# Designing an antibody Fv against a fungal A/B barrel protein

The target is a stress-response A/B barrel domain-containing protein from Piloderma croceum.

Target sequence: MSQPVNHIVWFKYKDGVDEPTRQSIFDAFLKLKEACILKEAFEGLPVTNLPYIWDIRAGHQSSKEPIAADIDDVFIVIFPTEQHRDYYVQVDDAHANFVKEYMVGKVDALVADFENADAPPSQESRKCGG

Starting Fv, with VH and VL each numbered sequentially: VH: QVQLQESGPGLVKPSETLSLTCSVSGASDFVGYWIWIRQPAGKGLEWIGRFIPFYYAYYNPSLRSRVTMSVDTSKNQFSLKLTSVTAADTAVYYCARGEWGSGLGRAIEYWGQGTLVTVSS VL: DIQMTQSPATLSASVGDRVSITCRASQSIDNLLAWYQQKPGKAPKLLIYKASNLHSGVPSRFSGSGSGSEFTLTISSLQPDDFAIYYCQQTYKSPYTFGQGTKVEIK

All structures and binding effects described here come from computational prediction, and none has been measured.

## CDR-H2 and the target's Glu40 loop

What happens when the starting design takes VH F54H with VL Y96K? The pair is predicted to be deleterious. VH Phe54 packs against the target's Val99 and VL Tyr96 hydrogen bonds to its Gln90, but neither replacement holds a steady contact. Either loss could be responsible, and the start remains the working design.

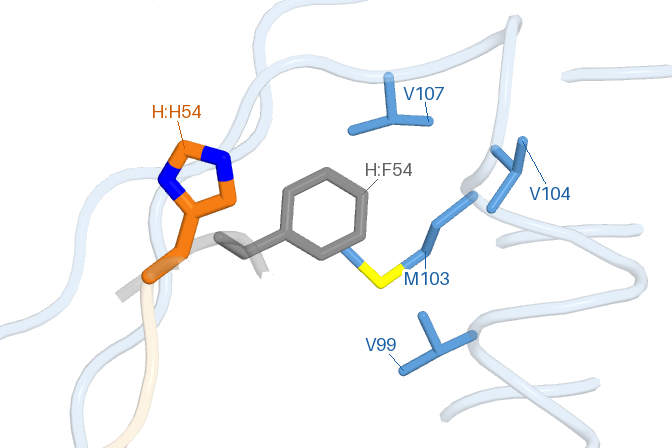
VH F54H near the target's Val99 and Met103, with the old side chain in gray, the new one in orange and target residues in blue. Dashes in these pictures mark polar contacts in a single prediction; some don't hold up in repeat predictions, and the text doesn't count them.

How does VH R106F fare alongside VL Y92M? The result is far less likely to bind, by the model, which cannot place it on the target with confidence. VH Arg106 forms a salt bridge with the target's Glu40, hydrogen bonds to the Ala41 backbone and rests against Phe42 and Val91. VL Tyr92 holds the same loop at Glu43 and Gly44. Both edits remove polar groups facing this loop, a plausible cause of the drop.

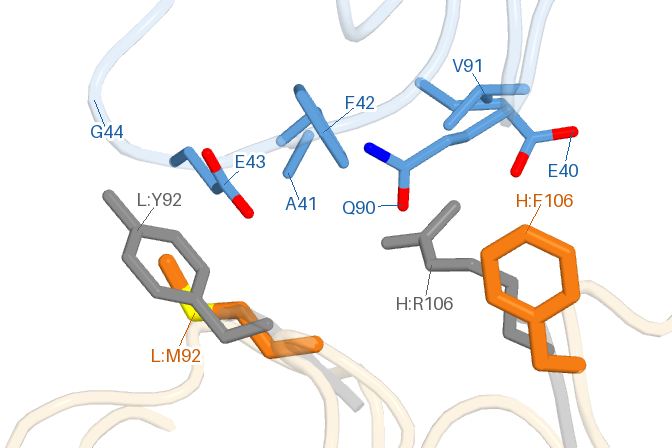
VH R106F and VL Y92M beside the target's loop from Glu40 to Gly44.

What about VH F54Q/Y58V, which replaces two aromatics in CDR-H2? This step is predicted to be neutral and is not kept. The rings' packing against the target's Val99 and Gln90, respectively, disappears, while VH Tyr56 picks up contact with Gln90. Neither ring seems essential here, which casts some suspicion on VL Y96K in the first step.

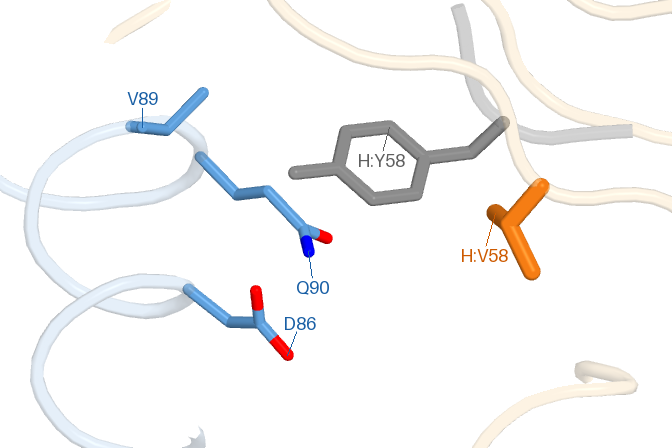
VH Y58V with the target's Asp86, Val89 and Gln90.

What comes of combining VH R106L and VL D30I? The design becomes less likely to bind, by the model. VH Leu106 gives up the arginine's hold on the Glu40 loop and only grazes the target's Gln90, while VL Ile30 loses the aspartate's contact with Ala41. VL Lys50 now pairs with Glu40, but that apparently does not make up the difference.

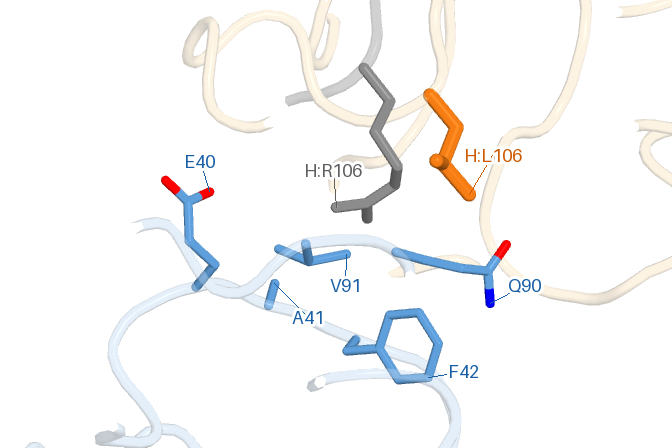
VH R106L with the target's Glu40, Phe42, Gln90 and Val91.

## Around the target's Gln90

What does VH Y33Q do in CDR-H1? It is predicted to be beneficial, and it enters the working design. VH Tyr33 both packs on the target's Gln90 and hydrogen bonds to its backbone, whereas glutamine keeps just the bond. Meanwhile, VH Ser102 gains contact with Glu40 and backbone hydrogen bonds with Val91 and Asp93. The slimmer side chain may let CDR-H3 settle against the target while still supplying a polar partner.

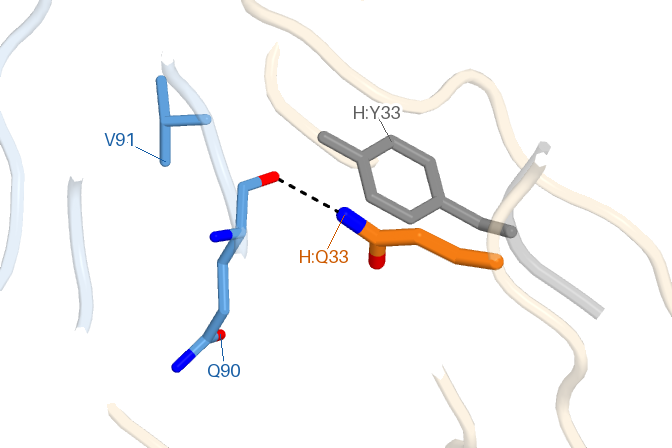
VH Y33Q next to the target's Gln90 and Val91.

How does the new working design respond to VH Y58F/W100R? The predicted effect is deleterious. VH Phe58 still packs on the target's Gln90 but lacks the hydroxyl that bonded to it. VH Arg100 keeps the tryptophan's hydrogen bond to the Val89 backbone, yet loses packing on Val89, His95 and Val99, and the new VH Ser102 contacts vanish. A charge may sit poorly on this largely nonpolar patch, though the paired edits share the blame.

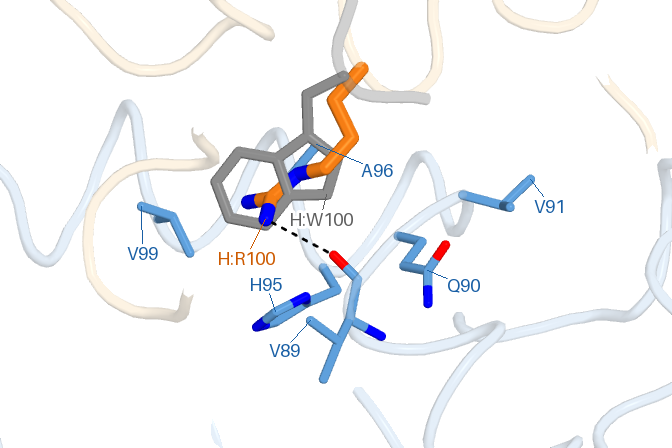
VH W100R among the target's Val89, His95, Ala96 and Val99.

What if the only edit is VH R106Y? It is predicted to be strongly deleterious, leaving no reliable model of the complex. Tyrosine can pack and hydrogen bond, but it cannot reproduce the arginine's salt bridge to the target's Glu40. With nothing else changed, this points to a need for arginine's charge, its flexible reach, or both.

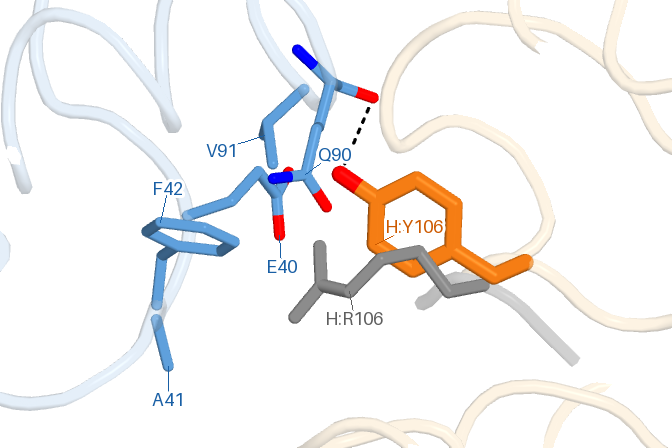
VH R106Y with the target's Glu40, Phe42 and Val91.

Where does VH F30M/R50L lead? This variant is more likely to bind, by the model, and both edits are carried forward. VH position 30 has no steady target contact before or after. VH Arg50 bonds to and packs on the target's Gln90, which leucine scarcely reaches. However, VH Tyr58 gains packing on Asp86 and Val89, and VL Tyr92 on Ala41. Removing the long arginine may let its neighbors fit better, but the edits' separate contributions are unknown.

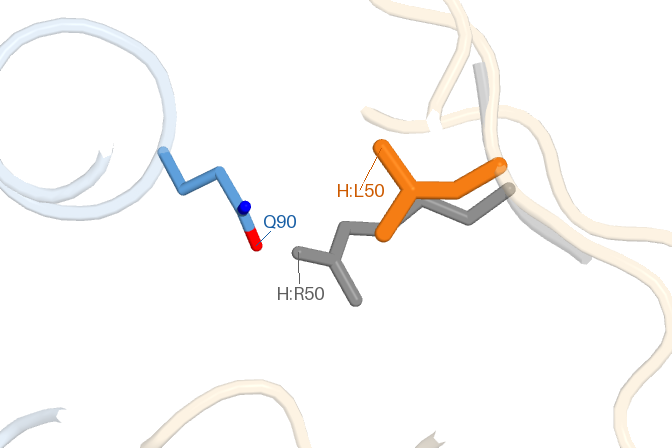
VH R50L beside the target's Gln90.

What is the effect of adding two arginines through VH Y58R/G101R? The prediction is heavily deleterious. VH Arg58 forms a salt bridge with the target's Asp86 but forfeits the tyrosine's packing on Asp86, Val89 and Gln90. VH Arg101, replacing a glycine that barely meets the target, bonds to Asn97 but lies near the like charge of Lys100. VH Ile52 and Phe54 also lose packing, so repulsion and a displaced CDR-H2 may outweigh the new bonds.

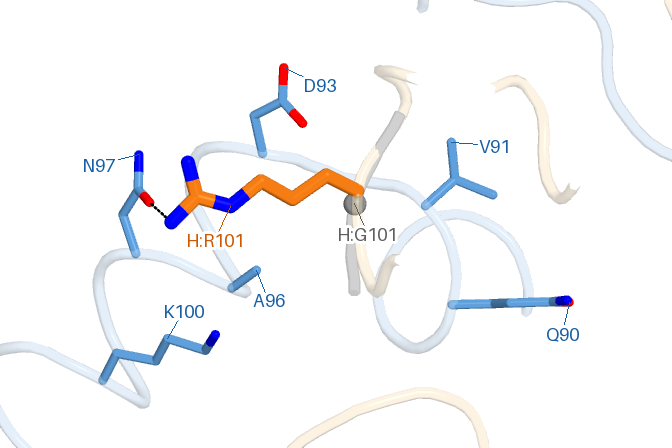
VH G101R with the target's Asp93, Asn97 and Lys100.

## The heavy-chain loops and CDR-L1

Does VH E109D, in CDR-H3, make a difference? It is predicted to be neutral, so the working design keeps its glutamate. Neither acid steadily touches the target, and shortening the side chain while preserving its charge probably changes little at the interface.

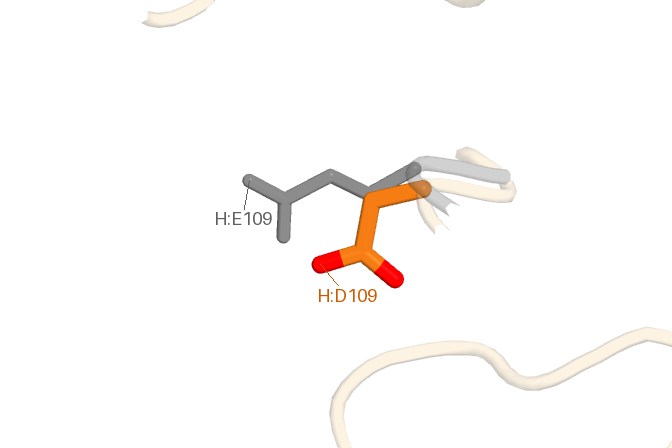
VH E109D, with no target residue close enough to be drawn.

And VH F54Y/Y56L, back in CDR-H2? The design is about as likely to bind as before, by the model, and the edits are left behind. VH Tyr54 retains packing on the target's Val99 and Met103 and adds Ala109. VH Leu56 loses the tyrosine's hydrogen bonds to His7 and Asp113, along with its packing on His7, Arg85 and Val89. Gains and losses may cancel, or this part of the loop may simply be tolerant.

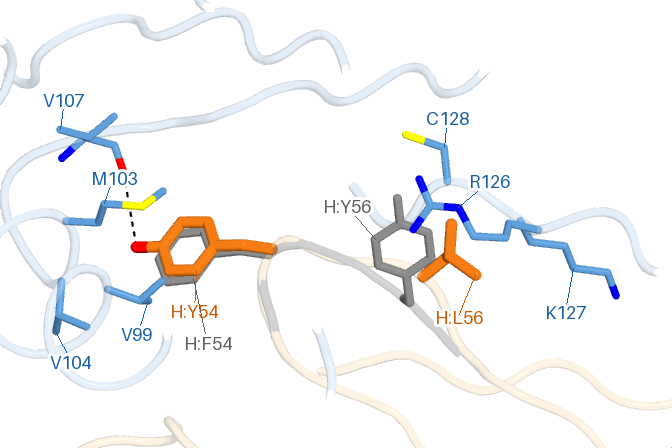
VH F54Y and Y56L with target residues including Val99, Met103 and Val104.

What follows from pairing VH I52N with VL L32Y? Binding becomes much less likely, by the model. VH Ile52 packs on the target's Val89 and Gln90, while the polar asparagine only brushes Val89. VL Tyr32 keeps the leucine's packing on Glu40 and Ala41 and adds hydrogen bonds to both, but VH Arg106 loses its salt bridge and VH Gln33 its backbone bond. The tyrosine may compete with the arginine for Glu40, although the lost isoleucine could matter as much.

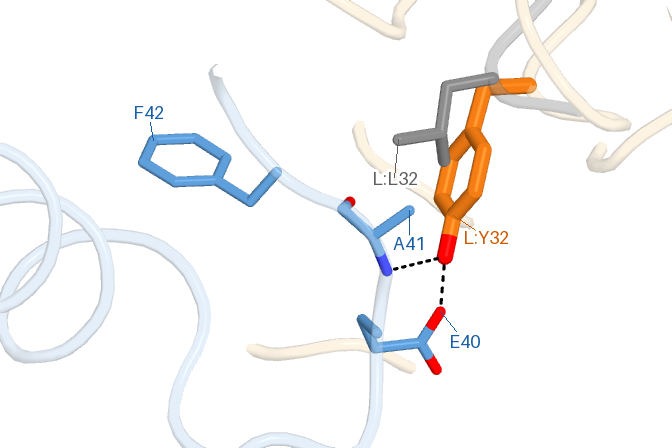
VL L32Y against the target's Glu40, Ala41 and Phe42.

How does VH Y58R behave when joined by VL L32D? A large deleterious effect is predicted. VH Arg58 again trades packing for a salt bridge with the target's Asp86, and here it also sits near the positive Arg85. VL Asp32 exchanges packing on Glu40 and Ala41 for an acid facing Glu40. Repulsion is plausible at either site, and VH Ile52 and Phe54 lose packing just as they did with the earlier Y58R.

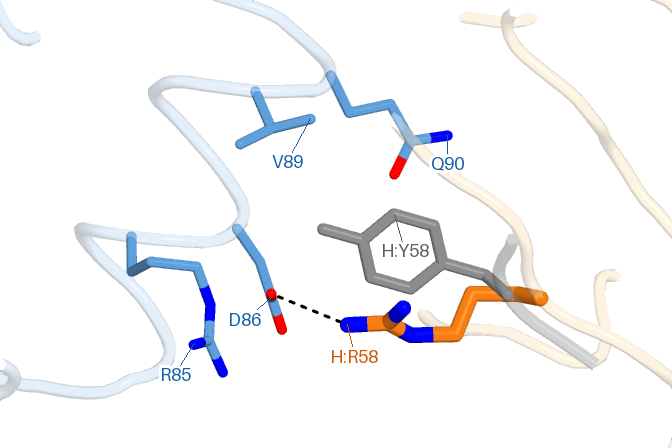
VH Y58R with the target's Arg85, Asp86, Val89 and Gln90.

## CDR-H3 and its neighbors

What happens with VH W100L and VL L32I together? The combination is predicted to be beneficial and becomes the working design. VH Leu100 makes only glancing contact where tryptophan bonded to the target's Val89 backbone and packed on Gln90, His95, Ala96 and Val99. VL Ile32 preserves the packing on Glu40 and Ala41. VH Gly101 gains a backbone-to-backbone hydrogen bond with Gln90, and VH Val31 and Arg106 add packing on Val99 and Val91, respectively. A smaller nonpolar residue may let CDR-H3 approach more closely, though neither edit is tested alone.

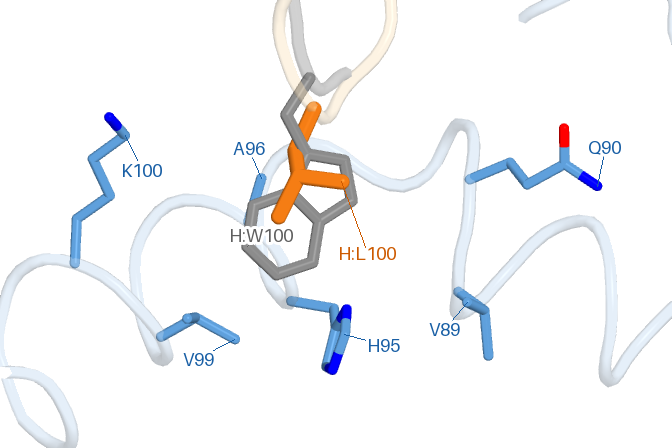
VH W100L with the target's Val89, Gln90, His95, Ala96 and Val99.

How does VH F54L/R106W compare? It is far less likely to bind, by the model, and its placement on the target is uncertain. The edits replace VH Phe54, which now packs on the target's Met103 and Ala109, and VH Arg106, the partner of Glu40. Since VH position 54 has tolerated other changes and tyrosine alone at 106 was so costly, the tryptophan is the likelier cause.

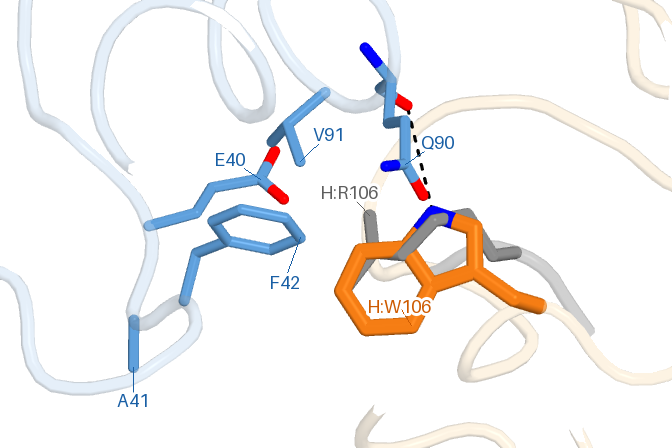
VH R106W with the target's Glu40, Phe42 and Val91.

What does VH L100R/S102R bring to CDR-H3? It is predicted to be deleterious. VH Arg100 reaches further than leucine, bonding to the target's His95 and the Val89 backbone. But VH Arg102 hardly touches Asp93, abandoning the serine's hydrogen bonds with Val91 and Asp93, and VH Gly101 loses its bond to Gln90. Even beside a target acid, a close backbone fit seems to be worth more than added positive charge.

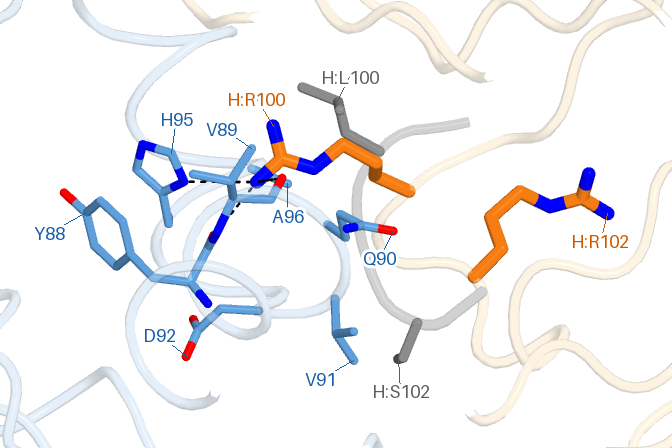
VH L100R and S102R with the target's Val89, Gln90, Val91 and His95.

What does the single edit VH R106V do? Its predicted effect is severely deleterious, and the working design stands. Valine packs on the target's Gln90 but loses the Glu40 salt bridge and the contacts with Phe42 and Val91. VL Ile32 also slips off Glu40. Small and large uncharged replacements have both fared badly here, which suggests that nonpolar packing cannot stand in for the arginine.

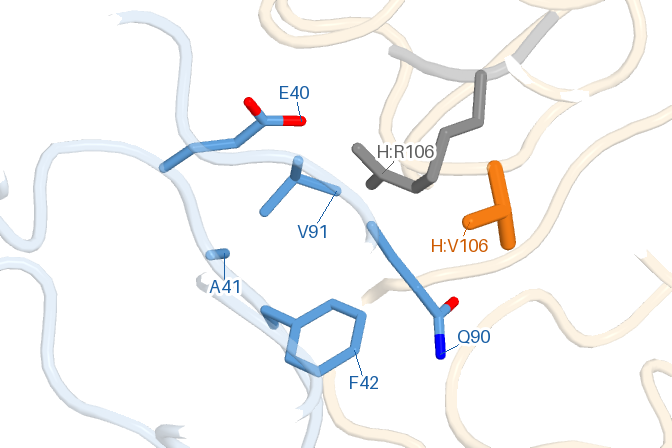
VH R106V with the target's Glu40, Phe42, Gln90 and Val91.

## The whole interface

The best design carries VH F30M/Y33Q/R50L/W100L and VL L32I. It has a confidently modelled interface and is predicted to be far more likely to bind than the start.

Its sequence is: VH: QVQLQESGPGLVKPSETLSLTCSVSGASDMVGQWIWIRQPAGKGLEWIGLFIPFYYAYYNPSLRSRVTMSVDTSKNQFSLKLTSVTAADTAVYYCARGELGSGLGRAIEYWGQGTLVTVSS VL: DIQMTQSPATLSASVGDRVSITCRASQSIDNILAWYQQKPGKAPKLLIYKASNLHSGVPSRFSGSGSGSEFTLTISSLQPDDFAIYYCQQTYKSPYTFGQGTKVEIK

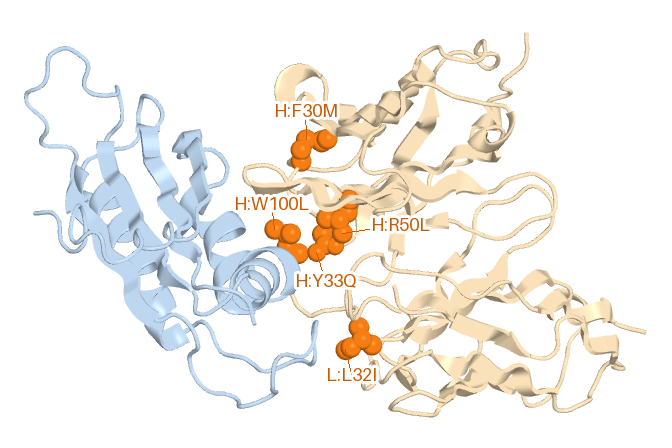
The final complex, with the target in pale blue, the binder in pale orange and side chains that differ from the start as orange spheres.

The predictions favor arginine at VH 106 most clearly, pairing with the target's Glu40 and lying against Phe42 and Val91. VL Lys50 shares that acid, while VL Ile32, Tyr92 and Lys93 cover the surrounding loop. An aliphatic side chain appears to suit VL 32, as designs with tyrosine or aspartate there fare poorly, albeit with other edits present.

Around the target's Gln90, the model prefers less bulk and well-placed hydrogen bonds. Glutamine improves on tyrosine at VH 33, and leucines at VH 50 and 100 each belong to a beneficial pair. The small VH Gly101 and Ser102 bond along Gln90, Val91 and Asp93, supported by packing from VH Ile52 and Tyr58 and a hydrogen bond from VL Tyr96. VH 54 and 56 look more forgiving.

The predictions argue against uncharged replacements for VH Arg106, an acid facing Glu40, and arginines at VH 58, 100, 101 or 102, though those arginines appear only in paired edits. On this target, the model favors keeping the established charge pairing and giving CDR-H3 room to meet the backbone.